Interface mutations in a nanobody directed at a DUF5655 domain-containing protein

The starting design is a nanobody modelled against a DUF5655 domain-containing protein from Mycobacteriaceae, with CDR3 lying across the target's strands and an adjoining loop, and CDR2 alongside. All structures and outcomes here come from computation, and none from measurement.

Target sequence: MTVVDDWQRTCSEFRIEEIWTGVFASGFGEVGDGRSFSFHTEQHRLVVDIYRPRLAGPVPHDEDVVARGSRHLFEIDVTDERSLAAAVRDVVSGLTR

Starting design: QVQLVESGGGSVQAGGSLRLSCAASGQTYDINQFGWFRQAPGKEREGVAALSARFGSTYYADSVKGRFTVSLDNAKNTVYLQMNSLKPEDTALYYCAAKLPWVPLGLRESSFQYWGQGTQVTVSA

The two are predicted to dock like this:
């Protein structure tokens, strides 16, 4: 690992790893600074959990959540991957500045 | 639209074992995590064990680690709680609960959306 690779790896590299559209839309990804996130729909809201770096296992636990945000689904088409991904990016951005 | 029905409760002496069952029915395709909770008289309901069906991961309260095992039979849509080395302090009404996939694994009561009616476990000294 080089210094250049490390900087590129950690700087603003937001990425959704899995995205599932539909009534129960959900997924997970990387913030870009070593933290991961997951999202799911809950009633009329898109909910996002941001997790601490260095998770102990393959699934995040409640104790790993360091930030949580949500927004209404009114203007989000959860059946359209681009619409859902854009909304997720907006919520993550708001939680991580 | 998801119904959870617990069974298998009863009375045992300390050191004994019981296996609780939780049958899930209805539109269960959107459920991927299950939990067991308990409430002793005069106490708040507390988490006991949770399971992620997708990842096979389990989570246990410290008070039951090594004694209790949660498992799932996907073919029967049935979650089990095997309780060994039971103590009088395990006496409680035990509830099965379920939540959506990709919610963090854990025992936060507010994250669970579906609940059973409970089954009583009584452990005598």
């Amino acid at each position: 690992m080089t210094v250049v690779d490390d900087w590129q790896r950690t700087c603003s590299e937001f990425r959704i790893e899995e995205i599932w559209t539909g009534v129960f839309a959900s997924g997970f990804g990387e913030v870009g600074d070593g933290r991961s996130f997951s999202f799911h729909t809950e009633q009329h809201r898109l909910v996002v959990d941001i997790y601490r770096p260095r998770l102990a296992g393959p699934v995040p636990h409640d104790e790993d959540v360091v930030a949580r945000g949500s927004r209404h689904l009114f203007e989000i088409d959860v059946t359209d991957e681009r619409s859902l991904a854009a909304a997720v990016r907006d919520v993550v951005s708001g939680l991580t500045r | 639209q998801v119904q959870l029905v617990e069974s298998g409760g009863g009375s045992v002496q300390a050191g004994g074992s019981l296996r609780l069952s939780c049958a899930a029915s209805g539109q269960t395709y959107d459920i991927n995590q299950f939990g067991w909770f308990r409430q002793a008289p005069g106490k708040e309901r507390e988490g006991v064990a949770a399971l992620s069906a997708r990842f096979g991961s389990t989570y246990y309260a410290d008070s039951v680690k090594g004694r209790f095992t949660v498992s799932l039979d996907n073919a029967k849509n049935t979650v089990y709680l095997q309780m060994n080395s039971l103590k009088p302090e395990d006496t409680a009404l035990y509830y099965c609960a379920a939540k959506l996939p990709w919610v963090p694994l854990g025992l936060r009561e507010s994250s669970f959306q579906y609940w059973g009616q409970g089954t009583q476990v009584t452990v005598s000294a």

Numbering is sequential along each chain and follows no antibody scheme. In CDR3, L100, W102 and V103 cover an aromatic surface formed by target W20, F24, F28 and H40. Binder P104 sits among target Y51, H61, D62 and V65, while binder L105 makes main-chain hydrogen bonds with target P60 and D62. In CDR2, R54 forms a salt bridge with target E18, F55 touches target V59, and Y59 hydrogen-bonds to target E63. Each mutant is made from the running best, initially this design, and all mutations are in the binder.

V103F+L107I is predicted to improve target engagement. Whereas valine touches target H40, phenylalanine reaches target F28, S38, V59 and P60, and position 107 keeps its backbone hydrogen bond to target D62. The ring plausibly fills a largely nonpolar space, although neither mutation is tested alone. Both are carried forward.

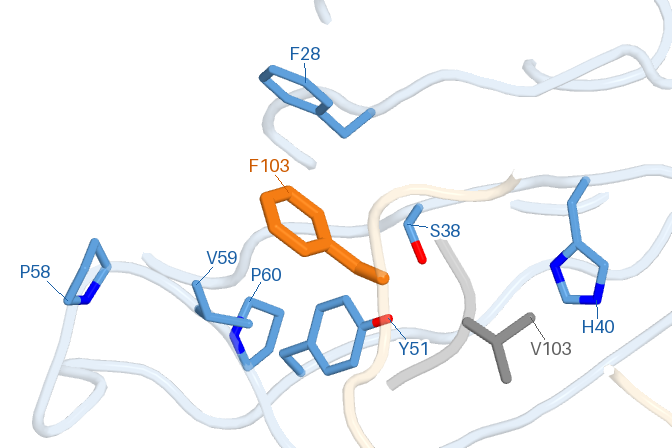
V103F, with the old side chain gray, the new one orange, and target residues including F28, H40 and P60 blue. Here and below, any dashes link polar atoms that lie close in one sampled model; only those that persist from model to model count as bonds in the text.

The complex bearing S111H is predicted to be tighter than that of the running best. Serine grazes target E42, and histidine only brushes target D62 and R68. The benefit may be indirect, since binder R108 is no longer close to the like-charged target R68, and binder P104 gains contact with target V65. S111H is retained.

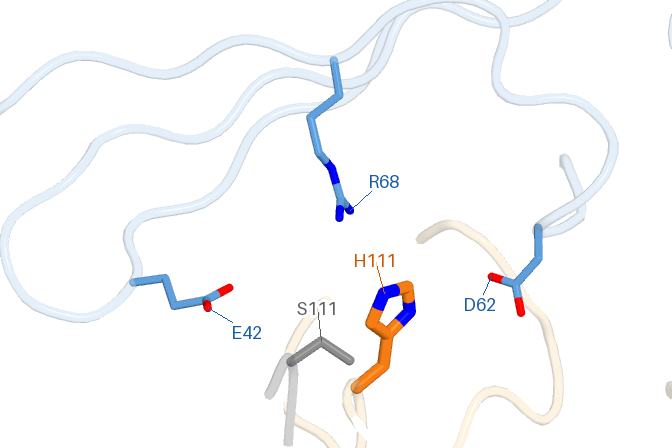
S111H beside target E42, D62 and R68.

P101K+W102Y is expected to leave the binder holding the target far less tightly. Position 101 moves from target H40 to F24, while tyrosine keeps the contacts with target W20 and F28 and adds G27. Losing proline's rigidity or tryptophan's broad ring could each be responsible, and the pair is discarded.

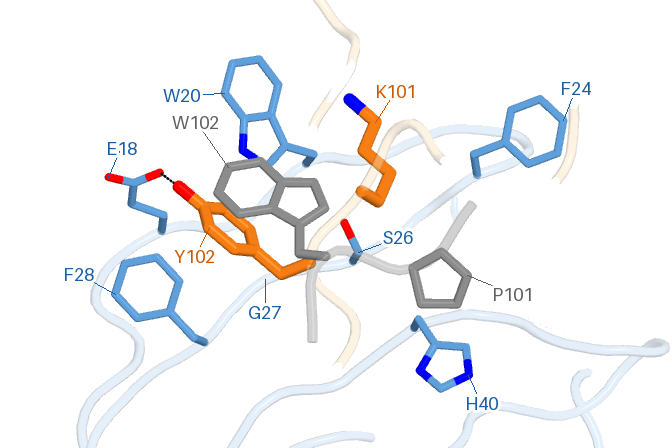
P101K+W102Y near target W20, F24, F28 and H40.

The L105R mutant should, by prediction, bind far less tightly than the running best. Leucine lies against target V59 and H61 while its backbone pairs with that loop. A long, charged side chain may disrupt this fit, but the mutant cannot be placed reliably and is dropped.

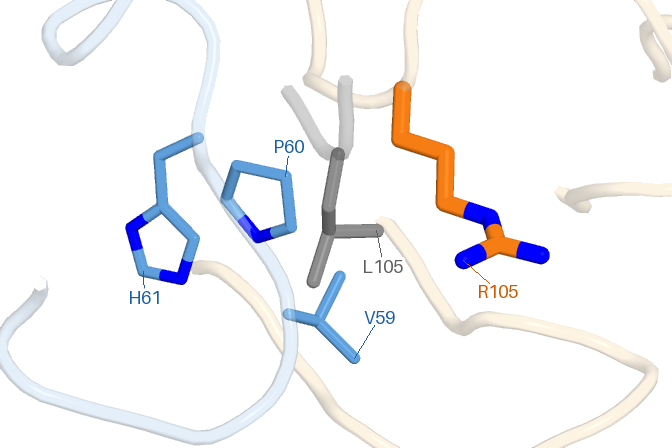
L105R laid onto the earlier design's pose, with target V59, P60 and H61.

With P101K+P104H in place, the binder falls far short of the running best in the model. Lysine leaves target H40 for W20, F24 and S26, and histidine adds hydrogen bonds to target Y51 and D62. However, the pose shifts, separating binder L100 from target F24 and binder F103 from target F28 and S38. The new bonds apparently fail to compensate, and the pair is set aside.

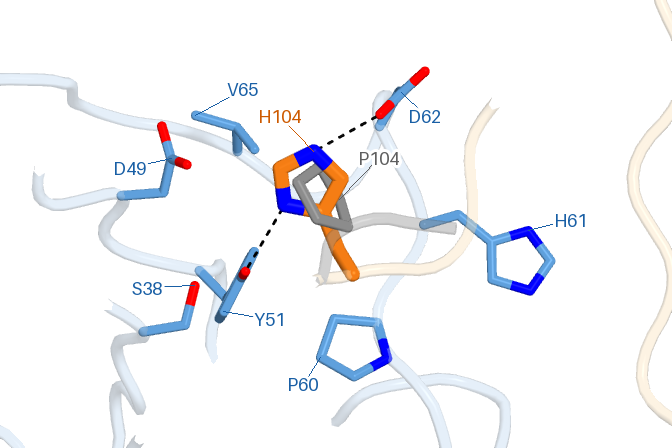
P104H among target D49, Y51, H61 and D62.

Predicted engagement is greatly reduced by Y59K+L105W. The original tyrosine touches target H61 and hydrogen-bonds to E63, next to the leucine's site on the same target loop. Lysine might suit that glutamate in principle, but no dependable pose emerges to show the new contacts, and neither mutation is kept.

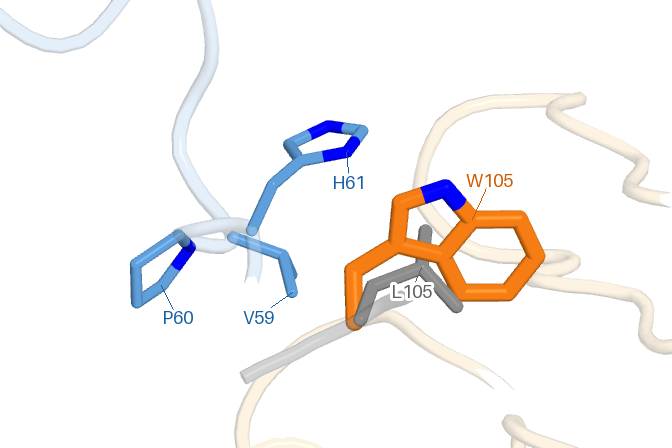
L105W beside target V59, P60 and H61.

Y29F yields a complex computed to be much looser than that of the running best. Neither residue at this CDR1 position steadily touches the target, so direct contacts do not explain the result. Elsewhere, binder P104 and L105 lose target V65 and V59 respectively, hinting at an indirect effect. Tyrosine stays.

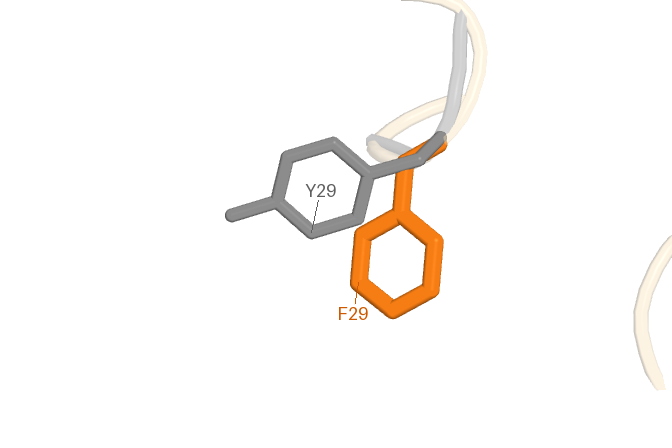
Y29F, with the old binder laid onto the new pose and no target residue close enough to draw.

According to the prediction, Y59N+L105F leaves the binder attached much less tightly, and it is rejected. It replaces the side chains that meet target V59, H61 and E63, and its own placement is uncertain. Every replacement of binder L105 shares this result, suggesting a requirement for leucine's shape, although only arginine is tested alone.

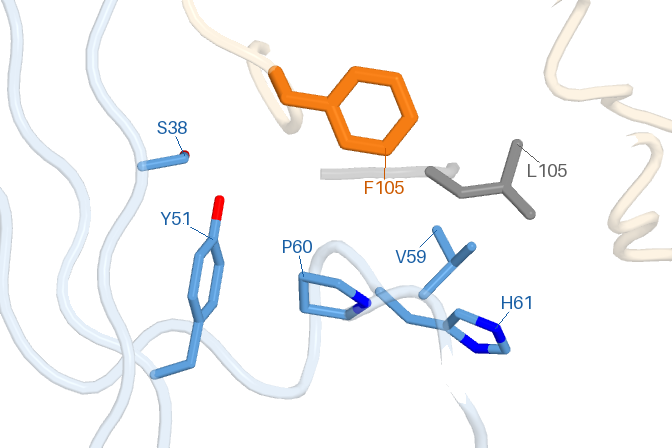
L105F laid onto the earlier design's pose, near target Y51, V59, P60 and H61.

The G106Y+R108K mutant is expected to bind far more weakly than the running best. Before mutation, glycine lightly touches target D62 and arginine forms a salt bridge with it; afterwards, the model settles on no reliable arrangement. Lysine preserves the charge, so tyrosine's bulk or the loss of arginine's geometry may be at fault. Both mutations are dropped.

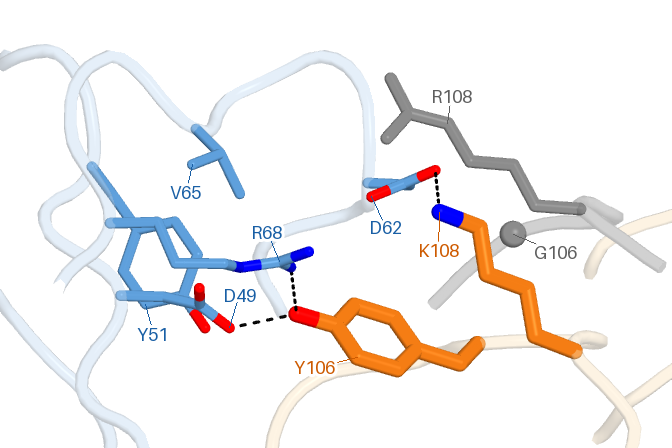
G106Y+R108K near target D49, D62, V65 and R68.

With W102Y+F103I, the modelled binder greatly underperforms the running best. Position 102 leaves target W20 and F28 to touch H40 and hydrogen-bond to D49, while position 103 keeps target F28 and P60 but loses S38 and V59. Smaller side chains seem to cover this surface poorly, and the original pair remains.

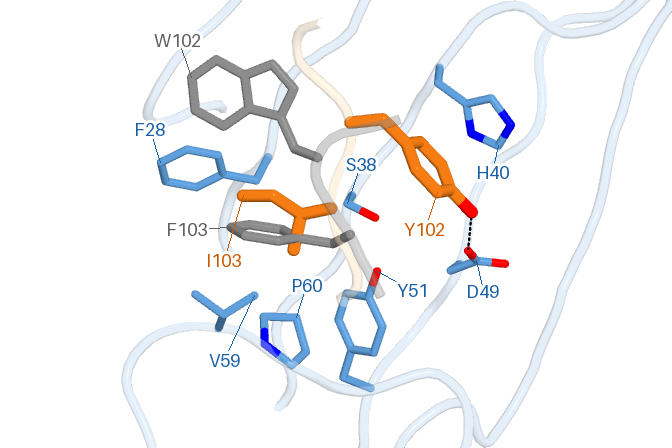
W102Y+F103I among target F28, H40, D49 and P60.

The predicted effect of S57N is a large reduction in engagement. Serine and asparagine both touch target V59, and binder P104 loses target V65. These modest differences do not account for so large a decline. Serine is kept.

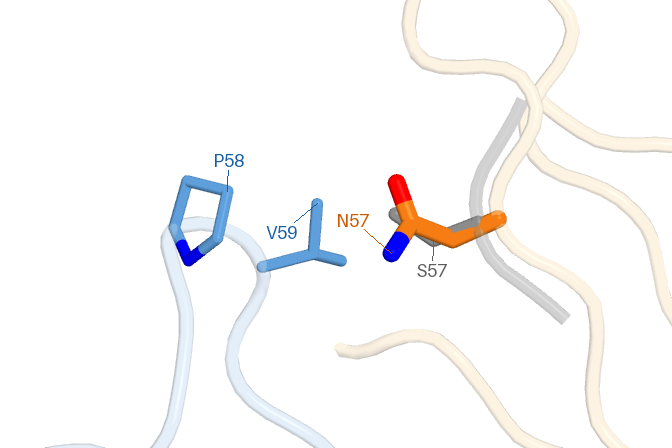
S57N beside target P58 and V59.

The complex with P101S+F103W is predicted to be looser than with the running best. Serine preserves the contact with target H40, while tryptophan trades target V59 for Y51, and binder L105 also loses target V59. The larger ring or a more flexible backbone may disturb the fit, and the mutant is not adopted.

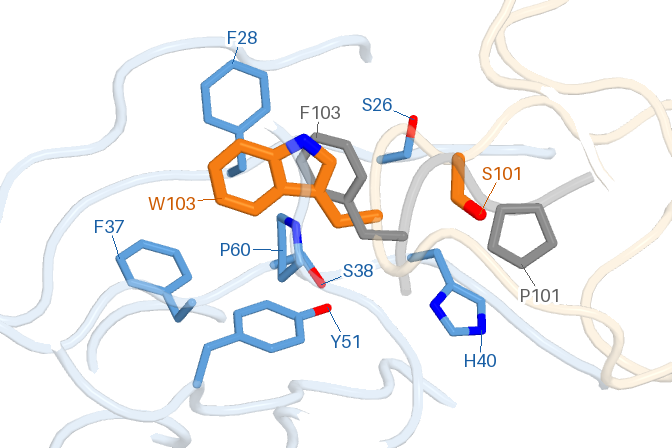
P101S+F103W near target F28, S38, H40 and Y51.

L100I+P104H is expected to leave the binder holding the target more tightly. Isoleucine maintains the contact with target F24. Histidine keeps proline's neighbours, adds target D49 and P60, and hydrogen-bonds to target Y51 and D62, which proline's side chain cannot do. Binder W102 also gains target S38 and a backbone hydrogen bond to target S26, as binder F103 releases target F28 and S38. A polar ring plausibly suits this acidic site, but the credit belongs to the pair, which joins the running best.

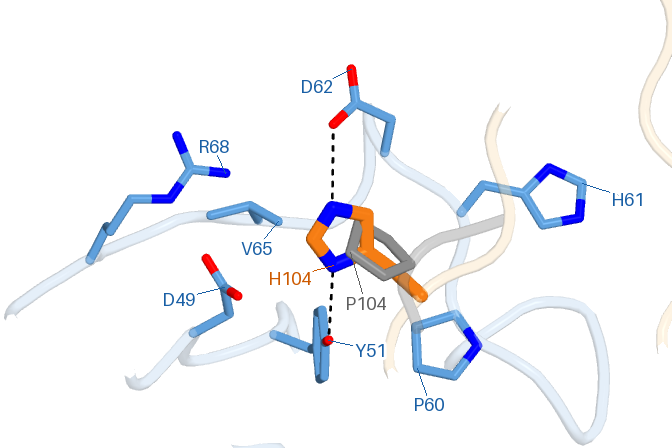
P104H surrounded by target D49, Y51, P60, D62 and V65.

The P101K mutant is predicted to bind far less tightly than this new running best, and is discarded. Lysine retains proline's contact with target F24, adds S26 and hydrogen-bonds to the backbone of target T41. Yet binder H104 loses target D49 and its backbone hydrogen bond to target Y51. Proline may therefore shape CDR3, which could also explain the earlier result for P101K+P104H.

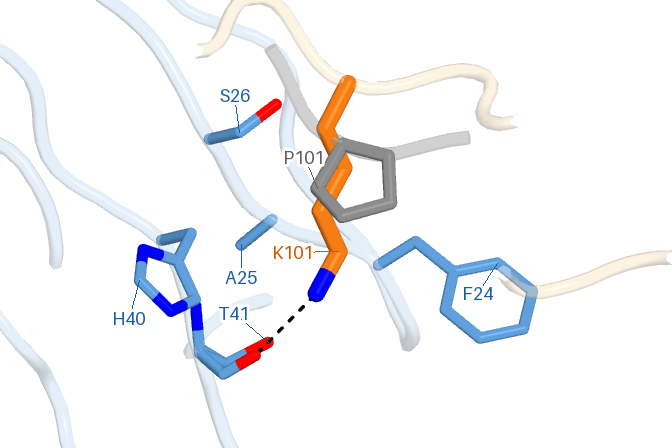
P101K beside target F24, S26 and T41.

Carrying K99N+P101K, the binder underperforms the running best in the prediction. Position 99 has no steady contact before or after, while the new lysine leaves target F24 for H40 and a salt bridge with target E42. Binder W102 loses target S38 and P60, and binder H104 again loses its backbone bond. Even a charge pair seems not to replace proline, and the mutant is dropped.

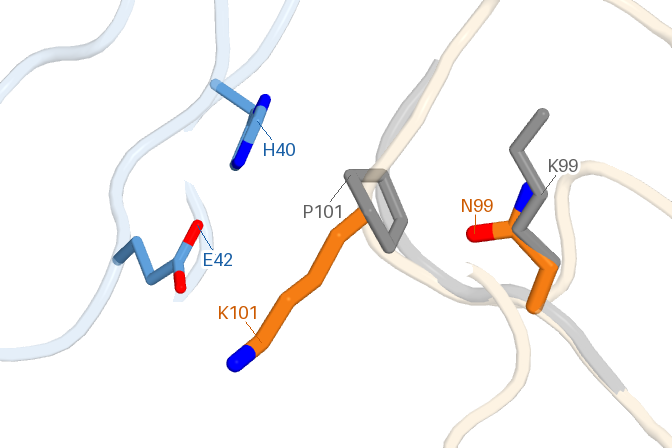
K99N+P101K, with the old binder laid onto the new pose, near target H40 and E42.

R54H+S57Y sharply reduces computed engagement. Histidine forfeits the salt bridge to target E18. Tyrosine touches target P58 as well as V59, but binder F55 loses both, suggesting that one ring merely displaces another. Neither mutation is retained.

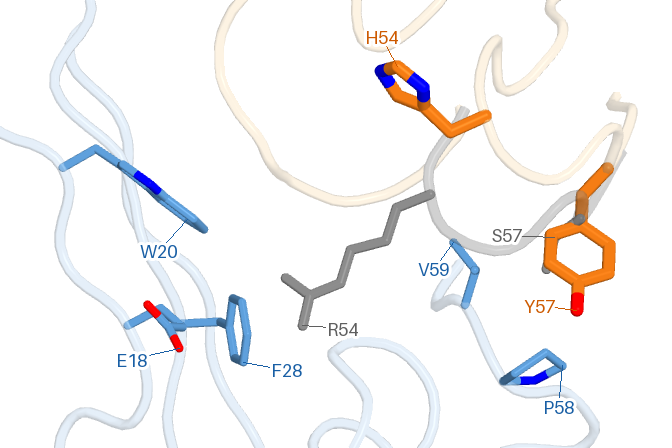
R54H+S57Y near target E18, P58 and V59.

The complex bearing S57W+Q113Y is expected to be much looser, so the running best stands. Serine and glutamine touch target V59 and F24 respectively. Large rings may crowd these sites, although the mutant's pose is too uncertain to confirm this.

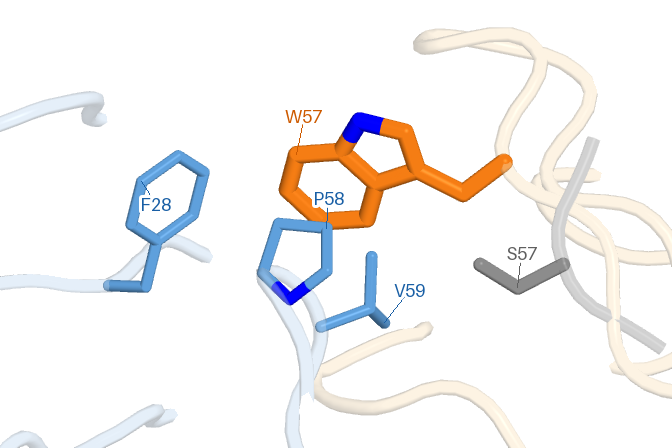
S57W beside target F28, P58 and V59.

The best design overall is L100I+V103F+P104H+L107I+S111H, which has a confidently modelled interface and is predicted to bind far better than the starting design.

Final design: QVQLVESGGGSVQAGGSLRLSCAASGQTYDINQFGWFRQAPGKEREGVAALSARFGSTYYADSVKGRFTVSLDNAKNTVYLQMNSLKPEDTALYYCAAKIPWFHLGIRESHFQYWGQGTQVTVSA

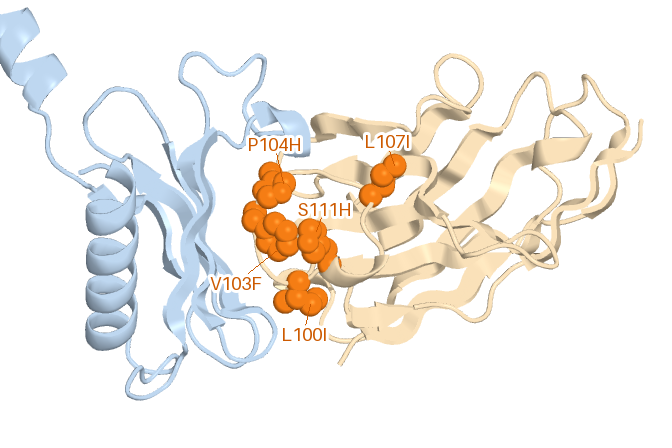
The final complex, with the target pale blue, the binder pale orange, and side chains that differ from the start as orange spheres.

Against this target, the predictions favor a CDR3 that combines nonpolar coverage with well-placed hydrogen bonds. Binder I100 and P101 cover target F24, W102 spreads over target W20 and F28, and F103 ends up against target H40. Near target Y51 and D62, the favored residues are a hydrogen-bonding histidine at 104, a leucine at 105 whose backbone pairs with the target, and a salt-bridging arginine at 108, with histidine at 111 perhaps helping indirectly. In CDR2, they are arginine at 54 for target E18, an aromatic ring at 55 and a small serine at 57 for target V59, and tyrosine at 59 for target E63.

The predictions disfavor lysine at binder position 101, larger residues at 57, replacement of L105, and removal of the Y29 hydroxyl. On the evidence of paired mutations only, they also discourage shrinking W102 or enlarging G106. Added contacts appear to count for little when they unsettle those that CDR3 already makes.